A patch of exposed hydrocarbon with charges along its edge sets a binder two chemical tasks: to cover the greasy side chains closely, and to leave the neighboring charged groups with either a partner or access to water. The site considered here, on the chaperone modulator CbpM from Riemerella columbina, was of this kind, a mostly helical surface of leucine, isoleucine and valine bordered by acidic and basic residues. Every structure and binding outcome below was predicted by computation, and none was measured.

The target sequence, possibly one domain of the protein: MKDRISAQECVQLYQIDLHFIEALEDSGLIQPLVEDNIKYIIYEDLSALERFANWHYDLEINMAGLEVIHHLLQKIESLQTQNHRLRVGFTDVAL

The starting design, an 87-residue minibinder: RRRRRRRFREALQGLSIDAFIIALELLVALYRGDMEATDDYLEQLVEMGIDEEELVYLIAAIFQEESPEEIADFSPEEAYEFARRKQ

Predicted structure:
Amino acid sequence: MKDRISAQECVQLYQIDLHFIEALEDSGLIQPLVEDNIKYIIYEDLSALERFANWHYDLEINMAGLEVIHHLLQKIESLQTQNHRLRVGFTDVAL
Amino acid sequence: RRRRRRRFREALQGLSIDAFIIALELLVALYRGDMEATDDYLEQLVEMGIDEEELVYLIAAIFQEESPEEIADFSPEEAYEFARRKQ
Repeated sequence: MKDRISAQECVQLYQIDLHFIEALEDSGLIQPLVEDNIKYIIYEDLSALERFANWHYDLEINMAGLEVIHHLLQKIESLQTQNHRLRVGFTDVAL
Repeated sequence: RRRRRRRFREALQGLSIDAFIIALELLVALYRGDMEATDDYLEQLVEMGIDEEELVYLIAAIFQEESPEEIADFSPEEAYEFARRKQ
């Protein structure tokens, strides 16, 4: 289990802009937690933050592209979960 | 950074032109609000064996060249020509 990391620490650790973290929050791609007037990136969002940062800074994907990617990946997961439930109802899951 | 960009280019060269065309049609359907077509195209990519990393690369390649507004105006012929240029 990893500890939460403040937004300011994420700026330093991942070499990203605070405005990028704010853009991710505003788009709903991450959901920071505020405690004692300090904004934190929770454990559940740390891997997503790193992936979004890599895509944005290394592959030059803008915020619109990140939103589309996130939406499509969630939709794939939803469709595969639906297909898995249907397969379990009609076929044996041998794995 | 340079390794990720080189891997990105190499992955794009390995993807079929059909995958690019379907990805473009997916985005057109998404921006036009056609959710049934969006789902159908997305399922087609999955059935072709496109994984998460490849999907990200397809979307990245498209957004490097086009804005959402320009993509929404693509005709089928424009989509095909765009996909050909990415090969």

At the outset, the binder's first helix and the loop before it presented arginines to target D58 and E60. Its fourth helix lay across target W55, L59, I61 and the stretch from A64 to L73, while its second and third helices reached target V68, L72, K75 and I76. Each variant was made from the working design, meaning the best so far, and compared with it. Mutations always refer to the binder.

The first variant was R4Q/Y57P/I59Y. Binder R4 had touched target N54, D58 and L59, forming a salt bridge with D58; binder Y57 had rested on target L59, and binder I59 on target I69 and L72. The variant was predicted to bind far more weakly, and no reliable complex emerged. Proline lacks the backbone NH that a helix needs, so Y57P may have distorted the fourth helix, though three simultaneous mutations cannot be judged separately.

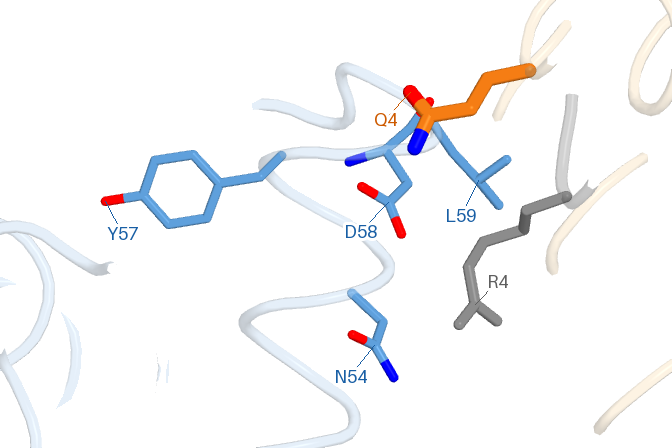
R4Q laid onto the earlier pose near target N54, Y57, D58 and L59, with the old side chain gray, the new one orange and target residues blue. The close-ups each come from a single predicted structure, whose polar contacts are dashed; only those that persist from model to model count as bonds in the text.

L24A shortened a second-helix leucine that had no stable contact with the target. The result was a poorer predicted binder. The alanine made no stable contact either, so the interface offered no explanation; the leucine may have helped support the binder's own fold.

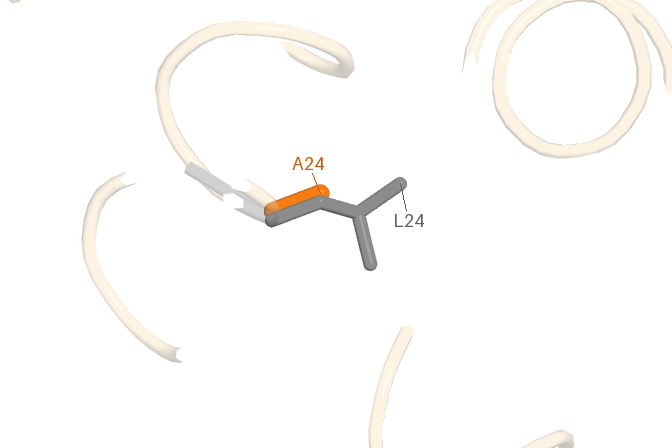
L24A, with no target residue close enough to draw.

In R5Y/Q64W/P68V, binder R5 had formed a salt bridge with target E60 and a hydrogen bond to the target's D58 backbone. Binder Q64 had hydrogen-bonded to the backbone of target L59, and binder P68 had only grazed target A64. The combination was computed to be strongly unfavorable and could not be placed with confidence. Bulky rings may have fitted poorly where flexible polar side chains had approached the target's main chain.

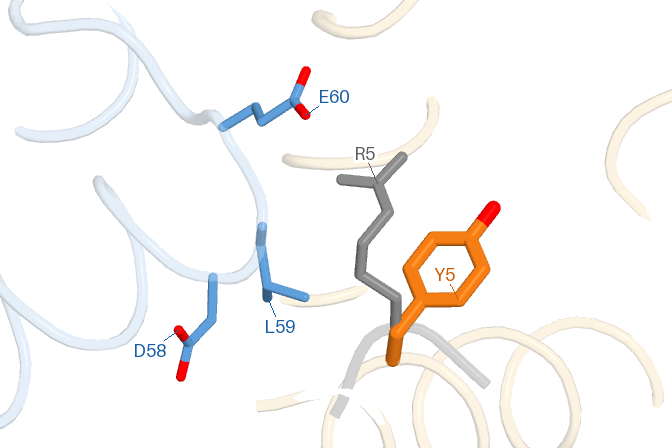
R5Y beside target D58, L59 and E60.

L30I/E52F/I59Y altered binder L30, which lay against target V68; binder E52, which paired with target R51 and touched L73; and binder I59, over target I69 and L72. These mutations were predicted to be very damaging, leaving the binding arrangement uncertain. Crowding by the two new rings was a plausible cause, as was the loss of the charge pair.

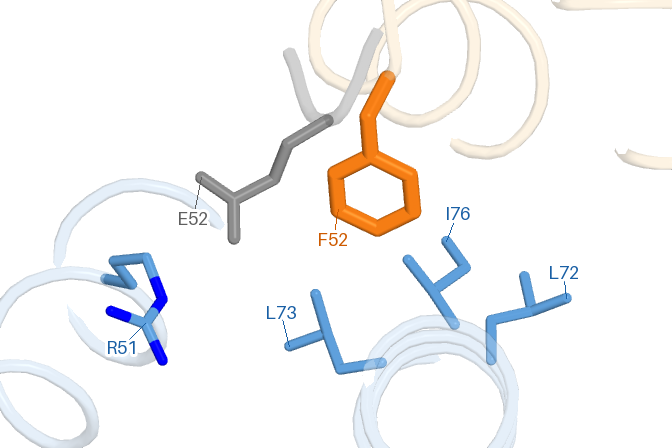
E52F with target R51, L72, L73 and I76.

R1S/D39T/Q64M replaced three polar partners: binder R1 had made a salt bridge with target D58, binder D39 another with target K75, and binder Q64 a hydrogen bond to the target's L59 backbone. Predicted binding weakened sharply, with no dependable pose. Serine and threonine are uncharged and methionine cannot donate a side-chain hydrogen bond, so the losses may have added up.

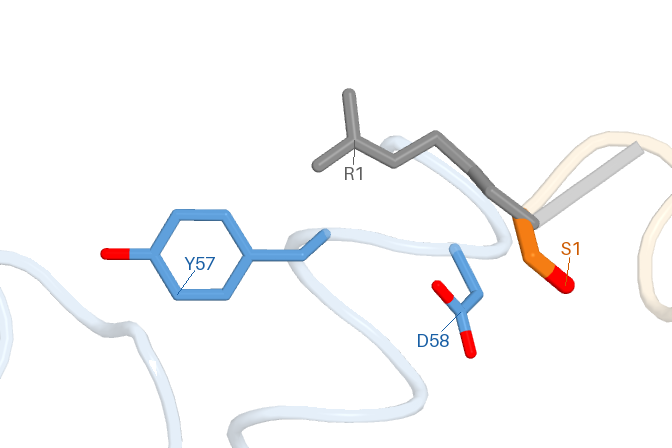
R1S near target Y57 and D58.

R1W/L42D/A60L again changed the binder's R1, paired with target D58, along with its L42, against target K75 and I76, and its A60, against target I61. This was a much poorer predicted binder, without a credible docked structure. Aspartate is costly to bury beside isoleucine, and leucine may have overfilled the space that alanine occupied, but neither was tested alone.

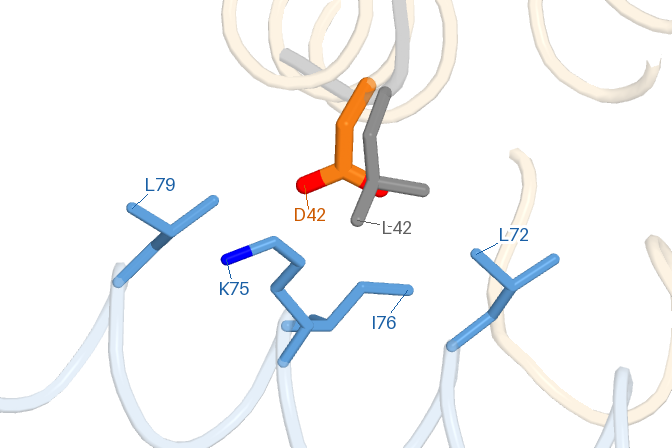
L42D laid onto the earlier pose, with target L72, K75, I76 and L79.

Next came R5M/L27V/I71L. Binder R5 had bonded to target E60 and the D58 backbone, binder L27 had brushed target V68, and binder I71 had no lasting contact. The variant was predicted to bind more tightly and became the working design. Binder M5 now lay against target L59 and E60, while binder V27 and L71 had no steady contacts. Elsewhere, binder I59 gained target V68 and binder R4 lost target N54. Covering L59 with a flexible nonpolar chain may have outweighed an exposed salt bridge, although the other two mutations could have contributed.

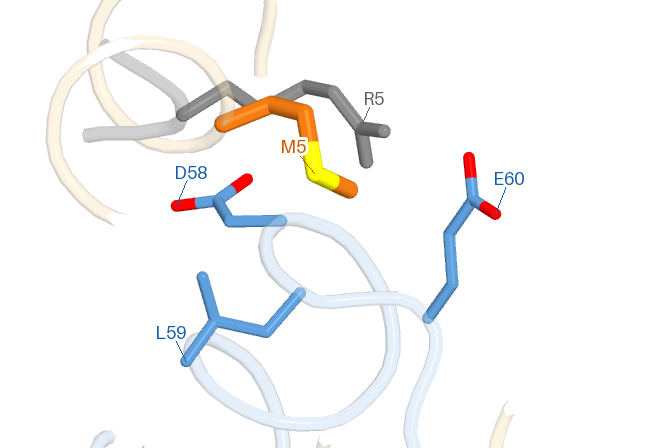
R5M beside target D58, L59 and E60.

R1Q/R2N/V46L followed. In the updated model, binder R1 hydrogen-bonded to the backbone of target Y57, while binder R2 and V46 made no consistent contact. The set was predicted to be advantageous and was carried forward. Binder Q1 had no steady partner, but binder N2 touched target D58 and hydrogen-bonded to its backbone, and binder L46 reached target I76. Binder R4 regained target N54, while binder D39 lost its close packing against target K75 and binder E52 its salt bridge to target R51. The new hydrogen bond, leucine's longer reach, or both could explain the gain.

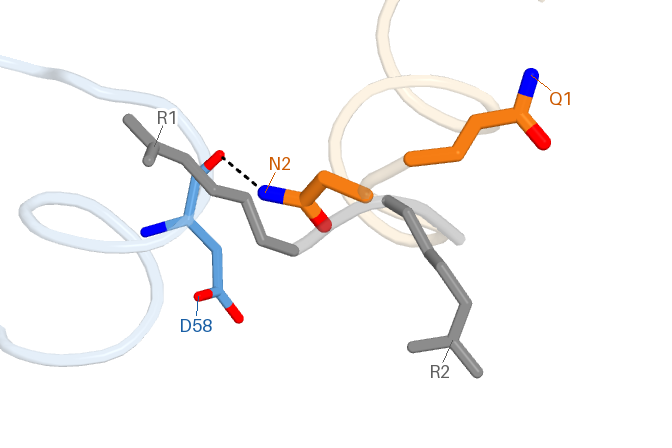
R1Q and R2N near target D58, with the old binder laid onto the new pose.

R4A trimmed the binder arginine that touched target N54 and formed a salt bridge with target D58. It was predicted to be tolerated, with essentially no change, and the working design kept R4. Alanine retained only a contact with target D58. The salt bridge apparently added little, as often happens when water competes for both charges.

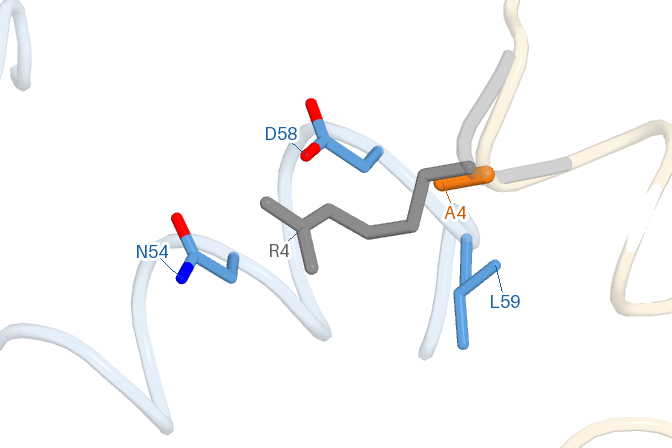
R4A with target N54, D58 and L59.

L42F/E52I/I59F changed binder L42, on target K75 and I76; binder E52, on target L73; and binder I59, on target V68, I69 and L72. Together they were predicted to weaken binding greatly, and the model settled on no trustworthy pose. All three replacements were nonpolar, which suggested that hydrophobicity alone was not enough: rigid rings may not fit spaces that suit branched chains.

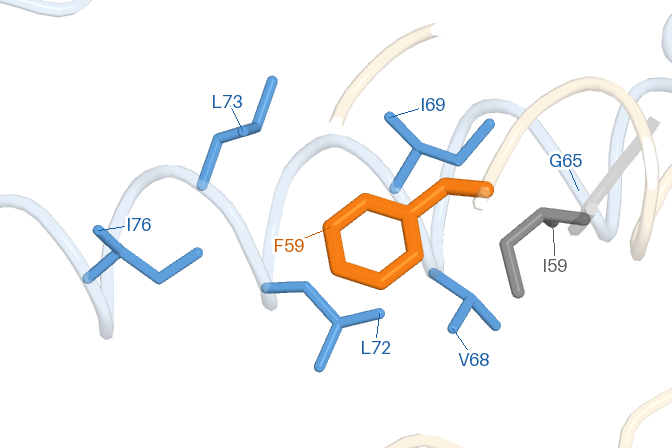
I59F among target G65, V68, I69, L72, L73 and I76.

In R4H/V56D/A60F, binder R4 had engaged target N54 and D58, binder V56 had sat against target W55 and I69, and binder A60 against target I61. The variant was computed to be highly unfavorable, with no convincing complex. Since alanine had been tolerated at position 4, suspicion fell more on a charge buried at 56 or a ring forced in at 60.

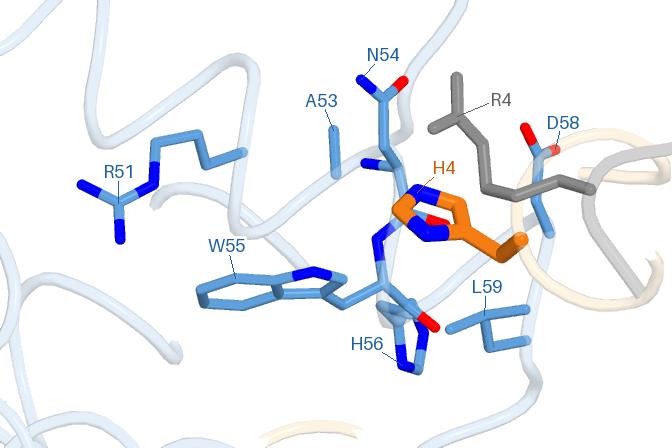
R4H laid onto the earlier pose, with target residues including N54, W55, D58 and L59.

F8M exchanged the first-helix phenylalanine that rested on target L59. This single mutation was predicted to strengthen binding and joined the working design. Methionine touched the same target residue, so the contacts alone did not explain the gain. Its flexible chain may have followed the leucine's contour better than a flat ring.

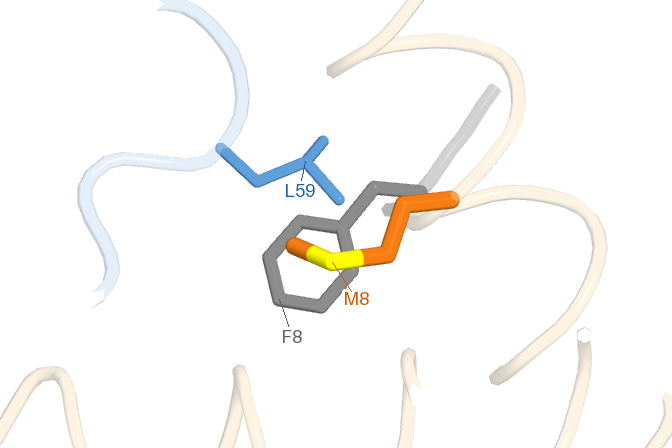
F8M against target L59.

L26T replaced a second-helix leucine lying against target L72. Predicted binding was about the same, and the mutation was not kept. Threonine still touched target L72, while binder Y31 picked up target V68 and binder I59 picked up target G65. Small adjustments nearby may have compensated for the shorter side chain.

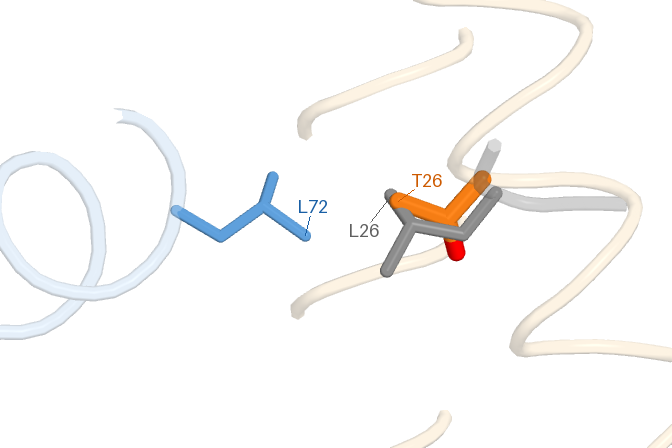
L26T against target L72.

E81A removed a charge from the binder's sixth helix, at a position with no persistent target contact. The mutation was computed to be neutral and was set aside. Alanine likewise had no target partner, consistent with a position outside the interface.

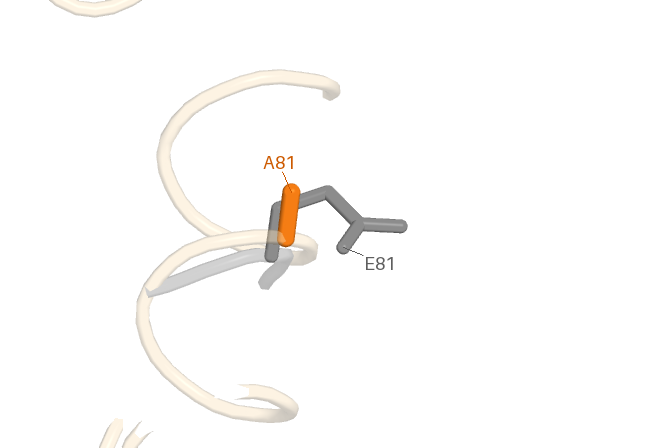
E81A, with no target residue near enough to show.

L26T/R32Q/I59V combined changes at binder L26, on target L72; binder R32, with no steady partner; and binder I59, on target V68, I69 and L72. The trio was predicted to be tolerated without improvement, so the working design stood. Binder T26 kept target L72 and binder Q32 remained uninvolved. Binder V59 held target V68 and I69, gaining G65 but losing L72. Binder Y31 also reached target V68, and binder E52 recovered its salt bridge with target R51. Valine probably preserved enough of isoleucine's branched, nonpolar shape.

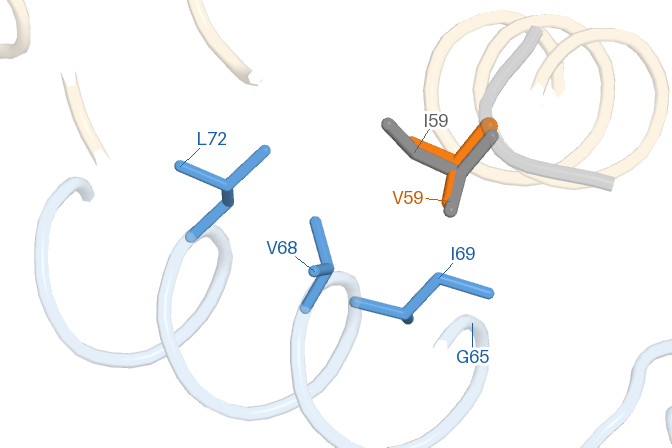
I59V with target G65, V68, I69 and L72.

L42W/L55V/I59Q altered binder L42, against target K75 and I76; binder L55, against target L72; and binder I59, against target V68, I69 and L72. It was predicted to bind much more weakly, and its placement was unresolved. A polar amide amid hydrocarbon, an oversized tryptophan and a shortened side chain at 55 were all possible causes.

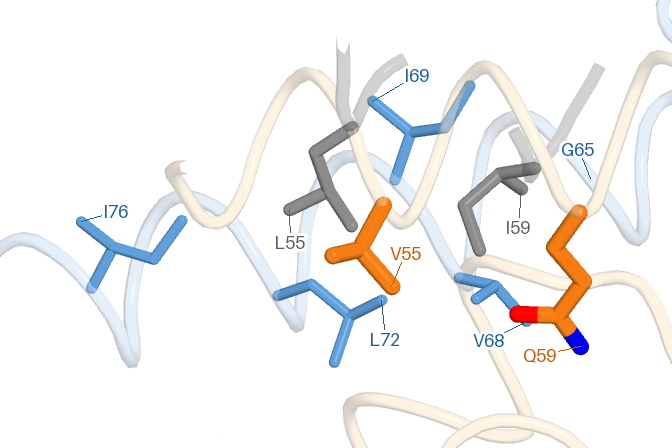
I59Q and L55V laid onto the earlier pose, with target G65, V68, I69, L72 and I76.

R4A was then tried with M8 in place, again removing the binder arginine that met target N54 and paired with target D58. Predicted binding was effectively unchanged, and R4 stayed. As before, alanine touched only target D58, supporting the inference that this salt bridge was dispensable.

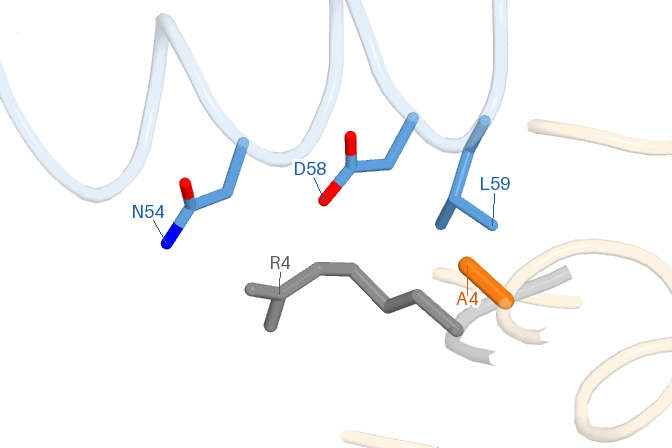
R4A near target N54, D58 and L59.

D39R/E43D/E52I involved binder D39, in a salt bridge with target K75; binder E43, at the fringe of target L79; and binder E52, touching target L73. The combination was predicted to be severely damaging and gave no well-defined complex. Arginine facing lysine could have turned attraction into repulsion. However, E52I had also appeared in an earlier variant that fared badly, so it remained a suspect.

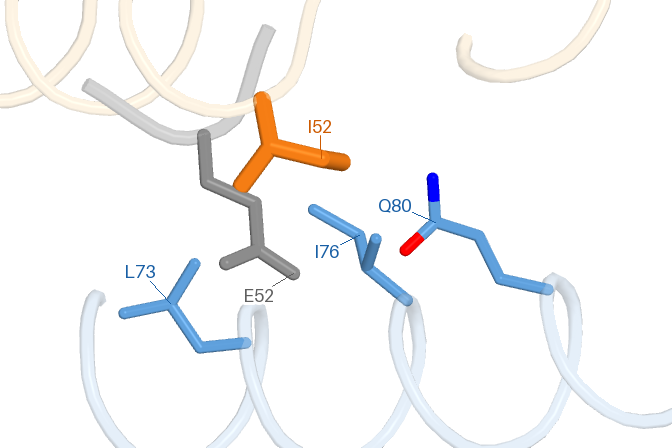
E52I with target L73, I76 and Q80.

L26M/L42N/A60G changed binder L26, on target L72; binder L42, on target K75 and I76; and binder A60, on target I61. The variant was a poorer predicted binder and was not adopted. Binder M26 kept target L72, binder N42 retained only target I76, and binder G60 made just glancing contact with target I61 and I69. Binder L46 lost target I76, although binder Y31 gained target V68 and binder F63 formed a backbone hydrogen bond with target N62. Thinner nonpolar coverage probably contributed, and glycine may also have loosened the helix.

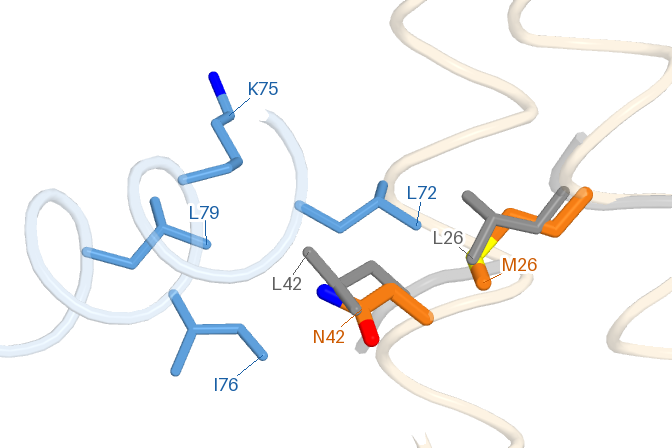
L42N and L26M with target L72, K75, I76 and L79.

The best design overall was the one reached with F8M, carrying R1Q/R2N/R5M/F8M/L27V/V46L/I71L. It was a far better predicted binder than the starting design, and its interface was modelled with confidence.

Its sequence: QNRRMRRMREALQGLSIDAFIIALELVVALYRGDMEATDDYLEQLLEMGIDEEELVYLIAAIFQEESPEELADFSPEEAYEFARRKQ

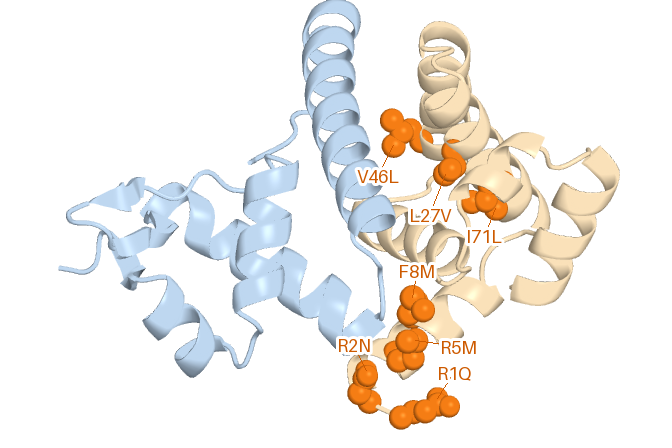
The final complex, with the target pale blue, the binder pale orange and side chains that differ from the start shown as orange spheres.

The predictions favored close-fitting nonpolar side chains over the target's hydrophobic surface. The binder's fourth helix carried much of the interface, with L55 on target L72, V56 on target W55 and I69, Y57 on target L59, A60 on target I61, and I59 and F63 around target V68. Binder position 59 appeared to suit isoleucine or valine, and position 60 alanine. Methionines at binder positions 5 and 8 covered target L59, with only F8M shown to help on its own. Binder L42 and L46 covered target I76, binder L30 met target V68 and H71, and position 26, over target L72, accepted threonine as well as leucine.

At the edges, the favored design had amides at binder N2 and Q64 hydrogen-bonding to the target's D58 and L59 backbone, binder D39 pairing with target K75, and binder E52 beside target L73. The salt bridge from binder R4 appeared optional. The predictions argued against shortening binder L24 to alanine, despite its lack of target contact. More tentatively, because these mutations came in groups, they disfavored aromatic rings or polar groups at binder positions 42 and 59, anything bulkier or smaller than alanine at 60, a charge at 56, proline at 57, large hydrophobic residues at 52 or 64, and a positive charge facing target K75.